# Shaping a minibinder against a MarR family regulator

The target is a MarR family winged helix-turn-helix transcriptional regulator from Salinivibrio, possibly just one domain of the full protein. Its binding site is mostly helical. One stretch runs from a loop near the N-terminus into a helix bearing an exposed phenylalanine and an arginine, and further helices add methionines, an aspartate and tyrosines.

Target sequence: MEPFPSAACQAFKKQILAFRALVSQEFHPVQMMIFLDVINQPKGTVTASYVQHAYGVSQVSASRHCRALTKRVNANRAGHDLCYWQLDDYDFRTKVLVLTEKGEQVAEEMRQHFSR

The starting design is a 71-residue minibinder that meets this site with its first and third helices.

Starting sequence: MNLKELFKDFEKEVKKSKKKDELKKLLKGFKADLELYQNLKKKGKDKKSIKQAETYAFFFAYKIMEELLND

Structure prediction before any mutation:
């Protein structure tokens, strides 16, 4: 019996399963998208404001998703520890997401799943 | 990303699913955002609007896959 009839559906499934295996079974899809932007965009691009406006989510939701990529969502809940906040080189009032060592390792493994 | 091919595959898999009536609603959402994405790219609109449409399409695709994997 053949597997799924299309390579696109199987590739997407493998990408989702890889994210869940490497990070968390509760890795939210918006957080996956933010993480991919941190990997692929120039350093300094991904802020909470960027996420709010680029993804069309509320300010509160953008902030929560960004925090979920860092060490802590809040005092009571750990995040994925894929990113950390760094002050922007040009605007010291703005924080940008930057990969942690764990984030770098996950990014490297995920590149194999996004190669064409 | 091949979102058009993914949509076609999802249509086939949803048709086989015991949850097809529920999943058809998600397919409508995916299709709407995919079409918006394609139209914005074709017209050369701002990158922010294009990314927004892509993000919502990805969200629907993720929800469809999640439901199919739990089927």

All structures and outcomes here are computed, so better or worse binding is a prediction, never a measurement. Each trial makes one or more substitutions in the baseline, the best design up to that point.

## The start of helix 3

Trial 1 is Q52S. The binder's Q52 only grazes target residues H53, A54, Y55 and G56. On a quick pass, the substitution seems neutral for predicted binding. The serine makes a hydrogen bond to the backbone of target A54, and binder T55 picks up a contact with target M33. A hydrogen bond at an exposed edge competes with water, which may explain why it buys so little. The baseline keeps Q52.

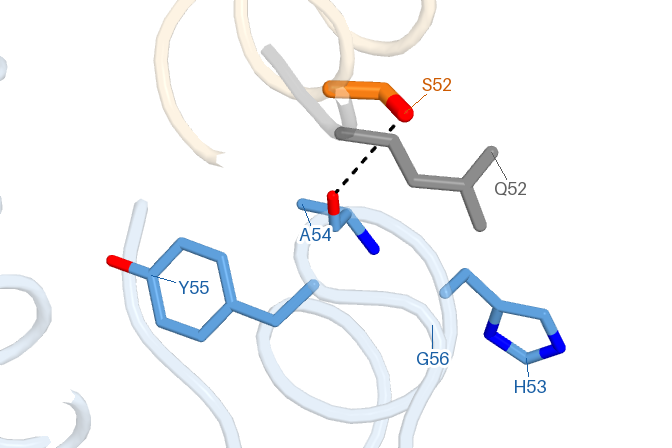
Q52S beside target H53, A54, Y55 and G56, with the old side chain in gray, the new one in orange and target residues in blue. These views use one predicted model apiece and draw its polar contacts as dashes; the text follows the consensus of the predictions, so the two can differ.

## Helix 1 and the far end of helix 3

Trial 2 combines E5D/D9I. Binder E5 just brushes target A8, while binder D9 sits against target S6 and C9, hydrogen bonding to S6 and to the backbone of C9. With this pair, the binder is predicted to grip the target worse. No reliable bound arrangement emerges. Isoleucine's side chain cannot make the aspartate's hydrogen bonds, a plausible cause, though E5D may contribute.

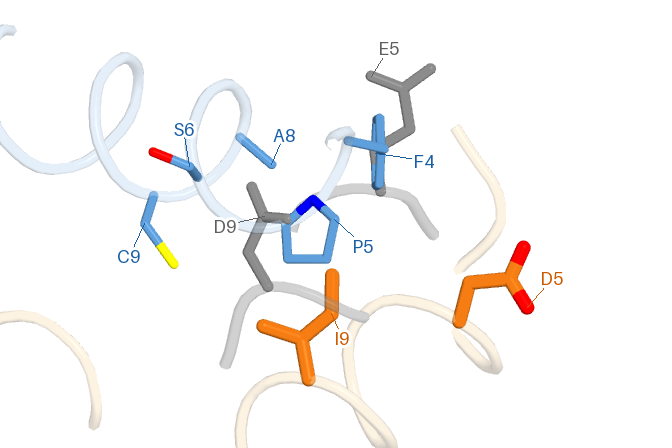
E5D/D9I near target F4, P5, S6, A8 and C9.

Trial 3, L69W, moves to the end of helix 3, where the binder's leucine rests against target K13. The substitution weakens predicted affinity, and the binder's placement becomes uncertain. A leucine pairs well with the hydrocarbon stem of a lysine, and the much larger tryptophan may not fit the same space.

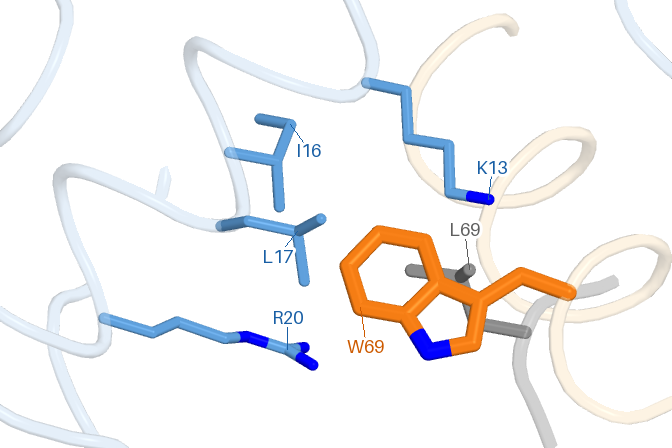
L69W with target K13, I16, L17 and R20.

## Along the face of helix 3

Trial 4 is K51A/E66F. Binder K51 forms a salt bridge with target D37 and leans on target Y55, and binder E66 forms a salt bridge with target R20. The pair seems to hurt predicted binding, leaving no dependable model of the complex. Neither new side chain is charged, so salt bridges at both ends of the helix become impossible. Either loss, or the bulk of phenylalanine, could be responsible.

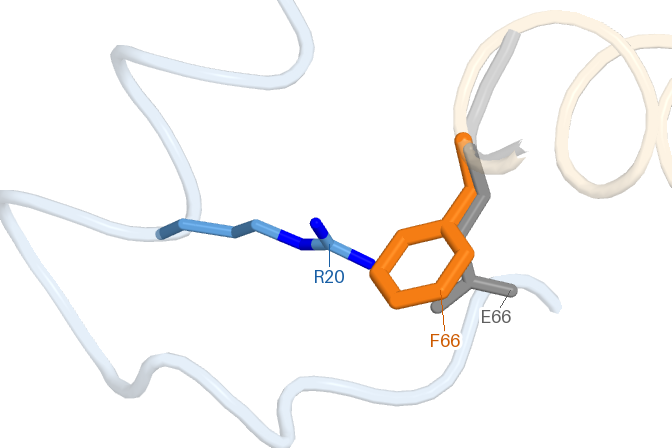
E66F and target R20, with the variant overlaid on the earlier design's pose.

Trial 5 makes A61D, where the binder's small alanine lies against target F12. With this change, the modelled grip is worse, and the binder finds no convincing position. Aspartate would put a larger, charged group against a hydrophobic ring, probably giving up its water without gaining a polar partner.

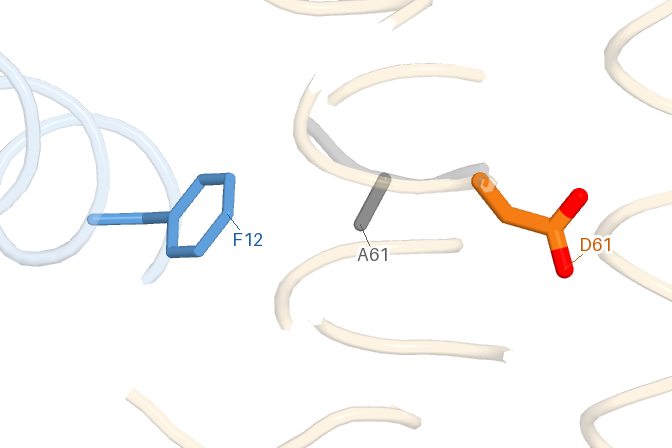
A61D next to target F12, with the variant overlaid on the earlier design's pose.

## The target's N-terminal loop

Trial 6 pairs D9Y/K48D. Binder D9 is the hydrogen-bonding partner of target S6 and C9, while binder K48 has no consistent contact with the target. Predicted affinity weakens, and the complex cannot be modelled with confidence. Tyrosine is probably too long to reproduce the aspartate's close polar contacts, but the charge reversal at binder position 48 could also matter.

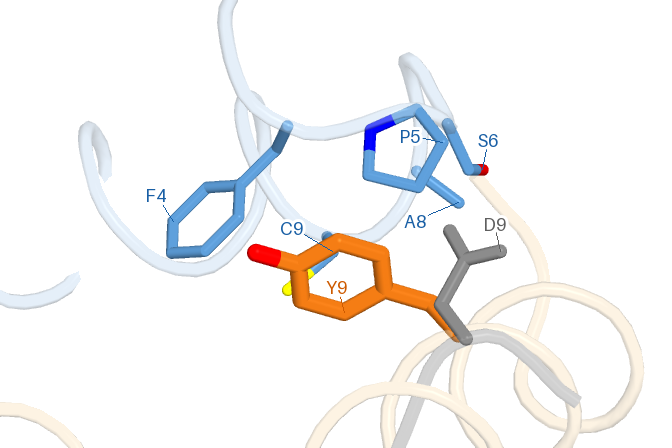
D9Y near target F4, P5, S6, A8 and C9, with the variant overlaid on the earlier design's pose.

Trial 7 is D9E alone, which keeps the charge facing target S6 and C9 and lengthens the binder's side chain by one carbon. This probably hurts predicted binding, though the result is less certain. Again there is no trustworthy bound structure. Taken with the isoleucine and tyrosine variants, it suggests that the position needs aspartate's short reach as well as its polar tip. D9 stays.

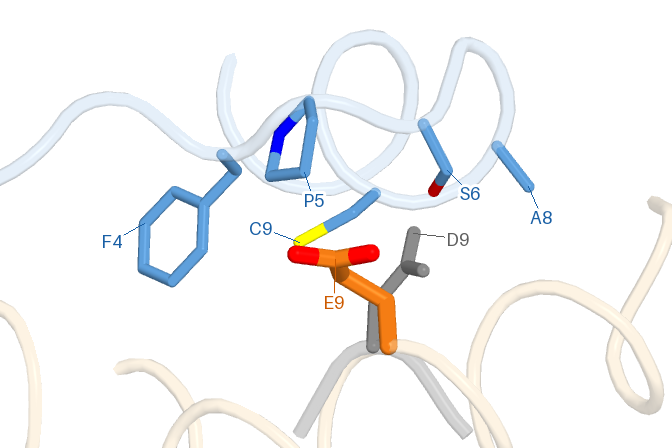
D9E near target F4, P5, S6, A8 and C9.

## Around target Y55 and G56

Trial 8 brings K16F/Y56R. Binder K16, in helix 1, makes no lasting contact with the target, and binder Y56 hydrogen bonds to the backbone of target G56. With these substitutions, the binder is predicted to grip far better, and both enter the baseline.

Neither new residue holds a consistent target contact. The tyrosine's hydrogen bond is gone, and binder Q52 now settles against target Y55. That hardly explains so large a gain. An effect on the binder's own fold or on how it seats is possible, and neither substitution can be credited separately.

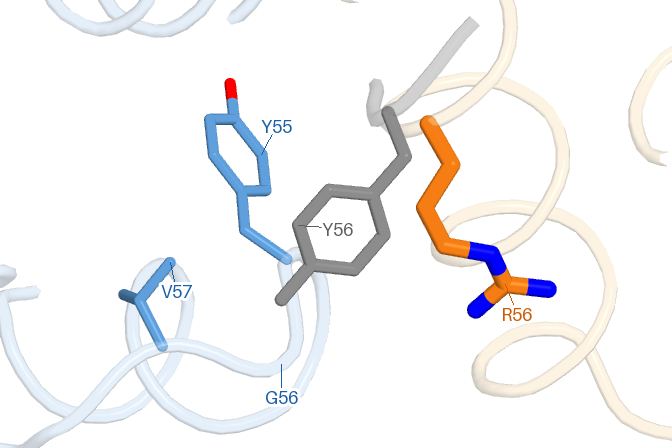
Y56R near target Y55, G56 and V57.

Trial 9 is T55S. In the new baseline, binder T55 touches target M33 and Y55. Trimming it improves predicted affinity, and S55 is carried forward. The serine touches the same residues, so the contacts offer no clear explanation. Removing threonine's branching methyl group may let the helix sit more comfortably against them.

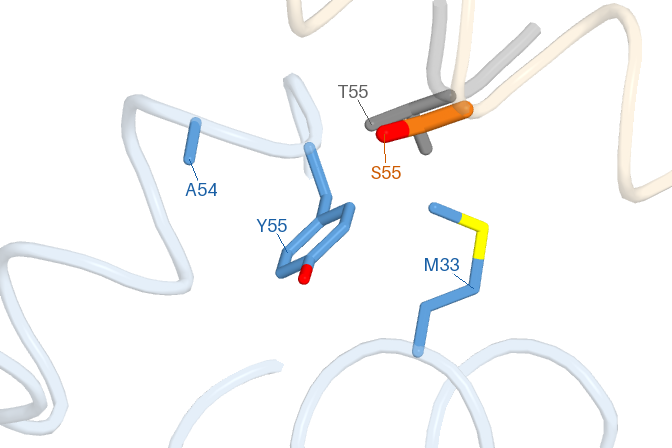
T55S with target M33, A54 and Y55.

## The binder's C-terminal stretch

Trial 10 combines K63M/D71E, in helix 3 and the binder's tail. Neither original residue keeps in touch with the target. The pair seems to hurt predicted binding badly and is dropped. The new residues also stay off the target, yet contacts loosen farther up the helix: binder K51 loses target A54, binder Q52 loses target Y55, and binder S55 loses target M33. This suggests an indirect shift in the helix's seating, with the responsible substitution unknown.

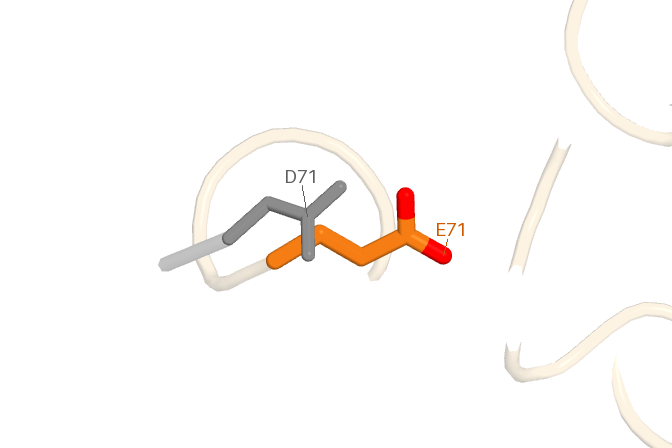
D71E, with no target residue close enough to be drawn.

## The patch around target P29

Trial 11 is Y62M. Binder Y62 nestles among target I16, P29 and M32 and hydrogen bonds to target R20. With methionine here, the modelled grip is far worse, and no well-defined complex results. Tyrosine offers both a broad, rigid ring for the hydrophobic patch and a hydroxyl for the arginine beside it. Flexible methionine probably replaces neither well.

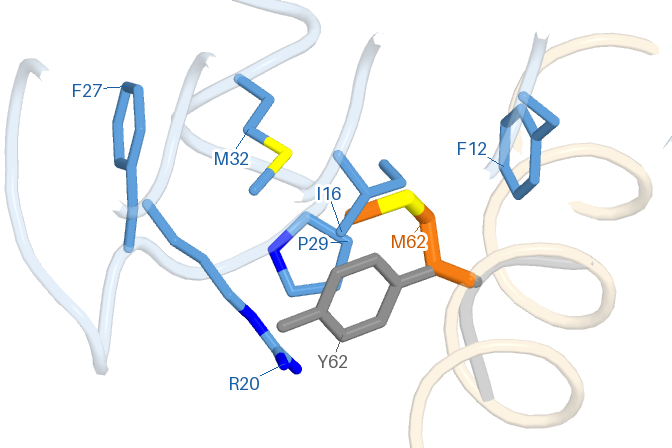
Y62M among target F12, I16, R20, F27, P29 and M32, with the variant overlaid on the earlier design's pose.

Trial 12 makes F59L, a helical turn away, where the binder's phenylalanine contacts target P29. Predicted affinity improves, and L59 joins the baseline. The leucine keeps P29 and also reaches target M33, although binder Q52 gives up its contact with target Y55 and a backbone hydrogen bond with target A54. A compact aliphatic side chain seems to fit between the proline and methionine better than a flat ring, enough to outweigh those losses at the edge.

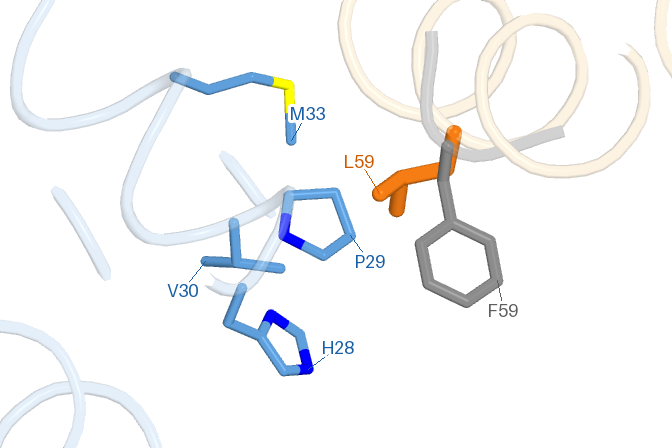
F59L with target H28, P29, V30 and M33.

## Helix 1 against target C9 and F12

Trial 13 is L6I. Binder L6 lies against target A8, C9 and F12. This small change in shape seems to hurt predicted binding severely. The isoleucine keeps A8 and F12 but loses C9. Elsewhere, binder M65 gains target F4 and I16, binder L68 gains target F4, and binder S55 loses target M33. Isoleucine branches closer to the backbone than leucine does, which may force the binder to sit differently.

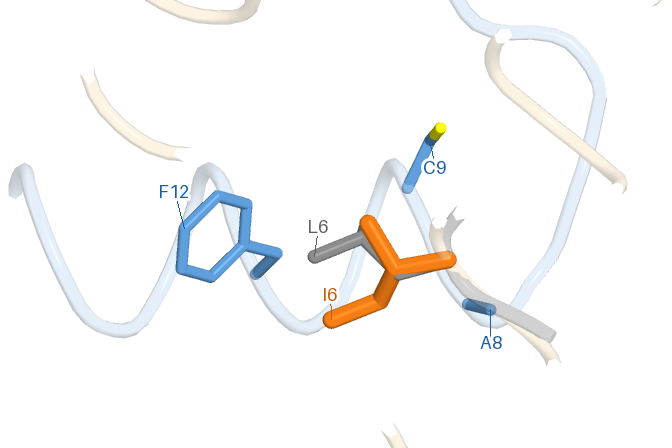
L6I against target A8, C9 and F12.

Trial 14 tests L6I/K47E, again replacing the leucine that touches target A8, C9 and F12, along with a binder lysine that has no regular target partner. With both, the binder is predicted to grip worse than the baseline. E47 stays clear of the target, and this time I6 retains all the leucine's partners, so losing C9 cannot be the whole story. Binder D9 shifts toward target F4 and P5, trading hydrogen bonds to the backbone of target A8 and C9 for one to the backbone of target S6. Binder K51 also loses target Y55.

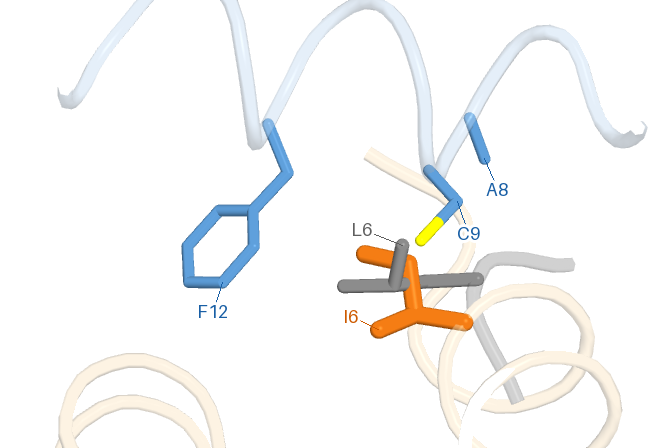
The L6I substitution of L6I/K47E, with target A8, C9 and F12.

Trial 15 is L6I/N70D, changing the same leucine and an asparagine near the binder's C-terminus that has no stable target contact. Predicted affinity weakens. I6 again keeps the leucine's partners, and D70 does not engage the target. Binder D9 makes the same trade of backbone hydrogen bonds and now touches target P5, while binder E13 reaches target P3. Every isoleucine variant rearranges contacts beyond position 6, suggesting that leucine's shape helps set how the binder lies. L6 stays.

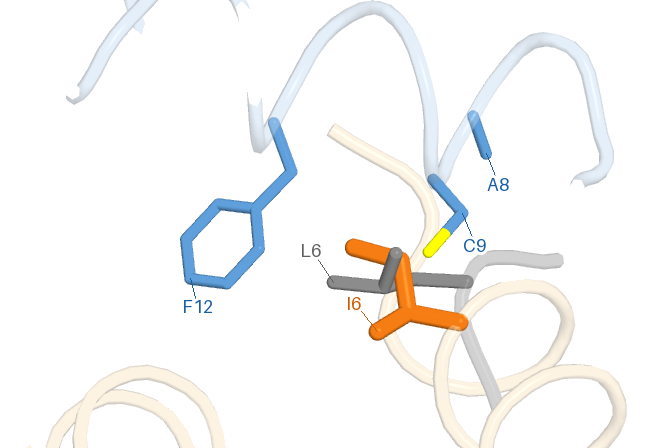
The L6I substitution of L6I/N70D, with target A8, C9 and F12.

## The hydrophobic center and target R20

Trial 16 pairs K41E/Y62M. Binder K41, in helix 2, does not reliably touch the target, while binder Y62 spans target I16, P29, M32 and R20. The pair seems very damaging to predicted binding. E41 remains off the target. M62 contacts target F12, P29 and M32, but misses I16 and lacks the hydrogen bond to R20. Binder K51 and S55 also lose target Y55 and M33, respectively. Since Y62M is very costly alone, it is the likely main cause.

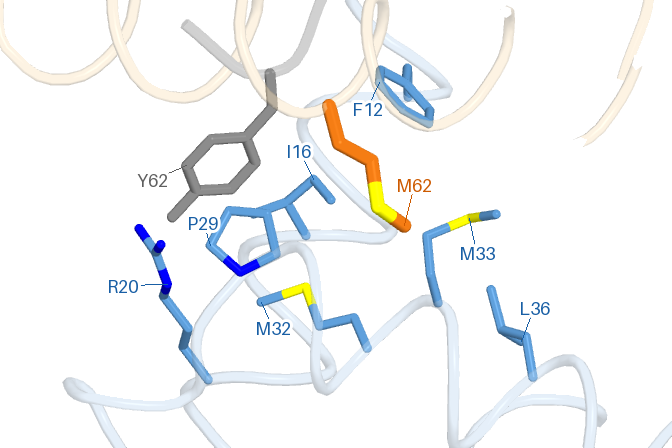
Y62M surrounded by target F12, I16, R20, P29, M32, M33 and L36.

Trial 17, F58I/Y62M, replaces that tyrosine together with binder F58, whose ring bridges target F12, P29 and M33. With these, the modelled grip is far worse. I58 holds only M33. M62 reaches target F12, I16, P29 and M32, still without the bond to R20. Binder R56 gains a hydrogen bond to the backbone of target H53 and binder E66 touches target P29, but binder K51 and S55 lose the same contacts as before.

Even a methionine that reaches all the tyrosine's hydrophobic partners falls short here, which hints that the ring's shape or its hydroxyl matters. The separate cost of F58I is unknown.

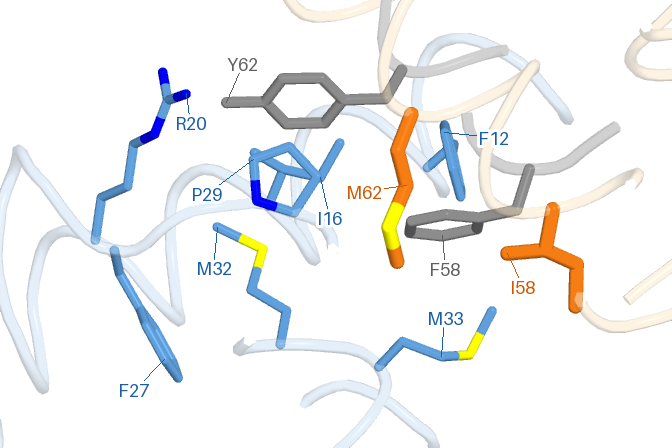
F58I/Y62M with target F12, I16, R20, F27, P29, M32 and M33.

Trial 18 is E66Q, which removes the charge from the binder's salt bridge with target R20. It leaves predicted affinity about as it is, and the baseline keeps E66. The glutamine makes only glancing contact with the arginine, so this salt bridge appears dispensable. The setback from K51A/E66F therefore more likely reflects the loss of K51 or the arrival of phenylalanine.

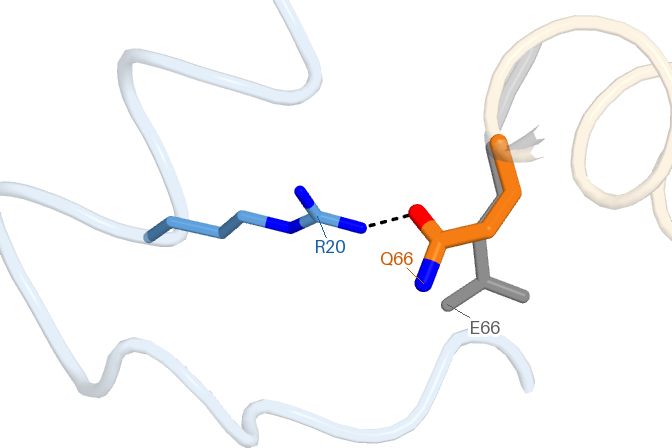
E66Q beside target R20.

## The whole interface

The best design carries K16F/T55S/Y56R/F59L. It is predicted to bind far better than the start, and its interface is modelled with confidence.

Final sequence: MNLKELFKDFEKEVKFSKKKDELKKLLKGFKADLELYQNLKKKGKDKKSIKQAESRAFLFAYKIMEELLND

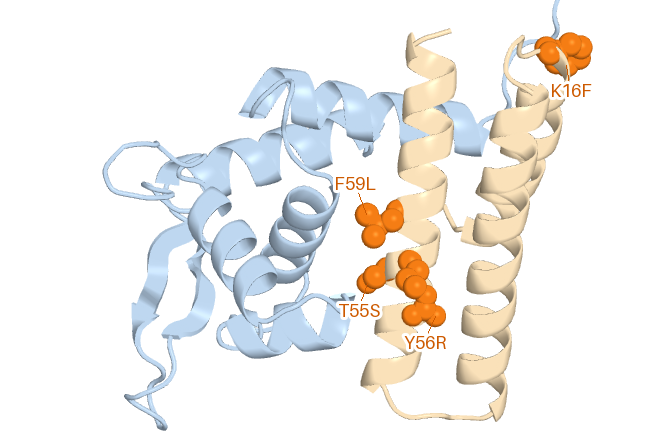
The final complex, with the target in pale blue, the binder in pale orange and side chains that differ from the start as orange spheres.

## What this target wants

The predictions favor a closely fitted hydrophobic center over target F12, I16, P29, M32 and M33. On the binder, that means tyrosine at 62, with its hydroxyl toward target R20, leucine at 59 and a small, uncharged residue at 61. F58 bridges this patch and is sensible to keep, though it is never changed alone. On helix 1, the preferred residues are leucine at 6 and, with less certainty, aspartate at 9 to hydrogen bond with the target's N-terminal stretch.

Toward the edges, the predictions favor serine over threonine at binder position 55 and leucine over tryptophan at 69. Binder K51 may be worth keeping for its salt bridge with target D37, while position 66 tolerates glutamine and position 52 tolerates serine. F16 and R56 are favored as a pair, for reasons the contacts do not reveal.

The choices to avoid, by these predictions, are methionine at binder position 62, isoleucine at 6, a negative charge against target F12 and extra bulk at 9 or 69. Positions away from the target also deserve care, since changing them can move predicted binding a long way in either direction.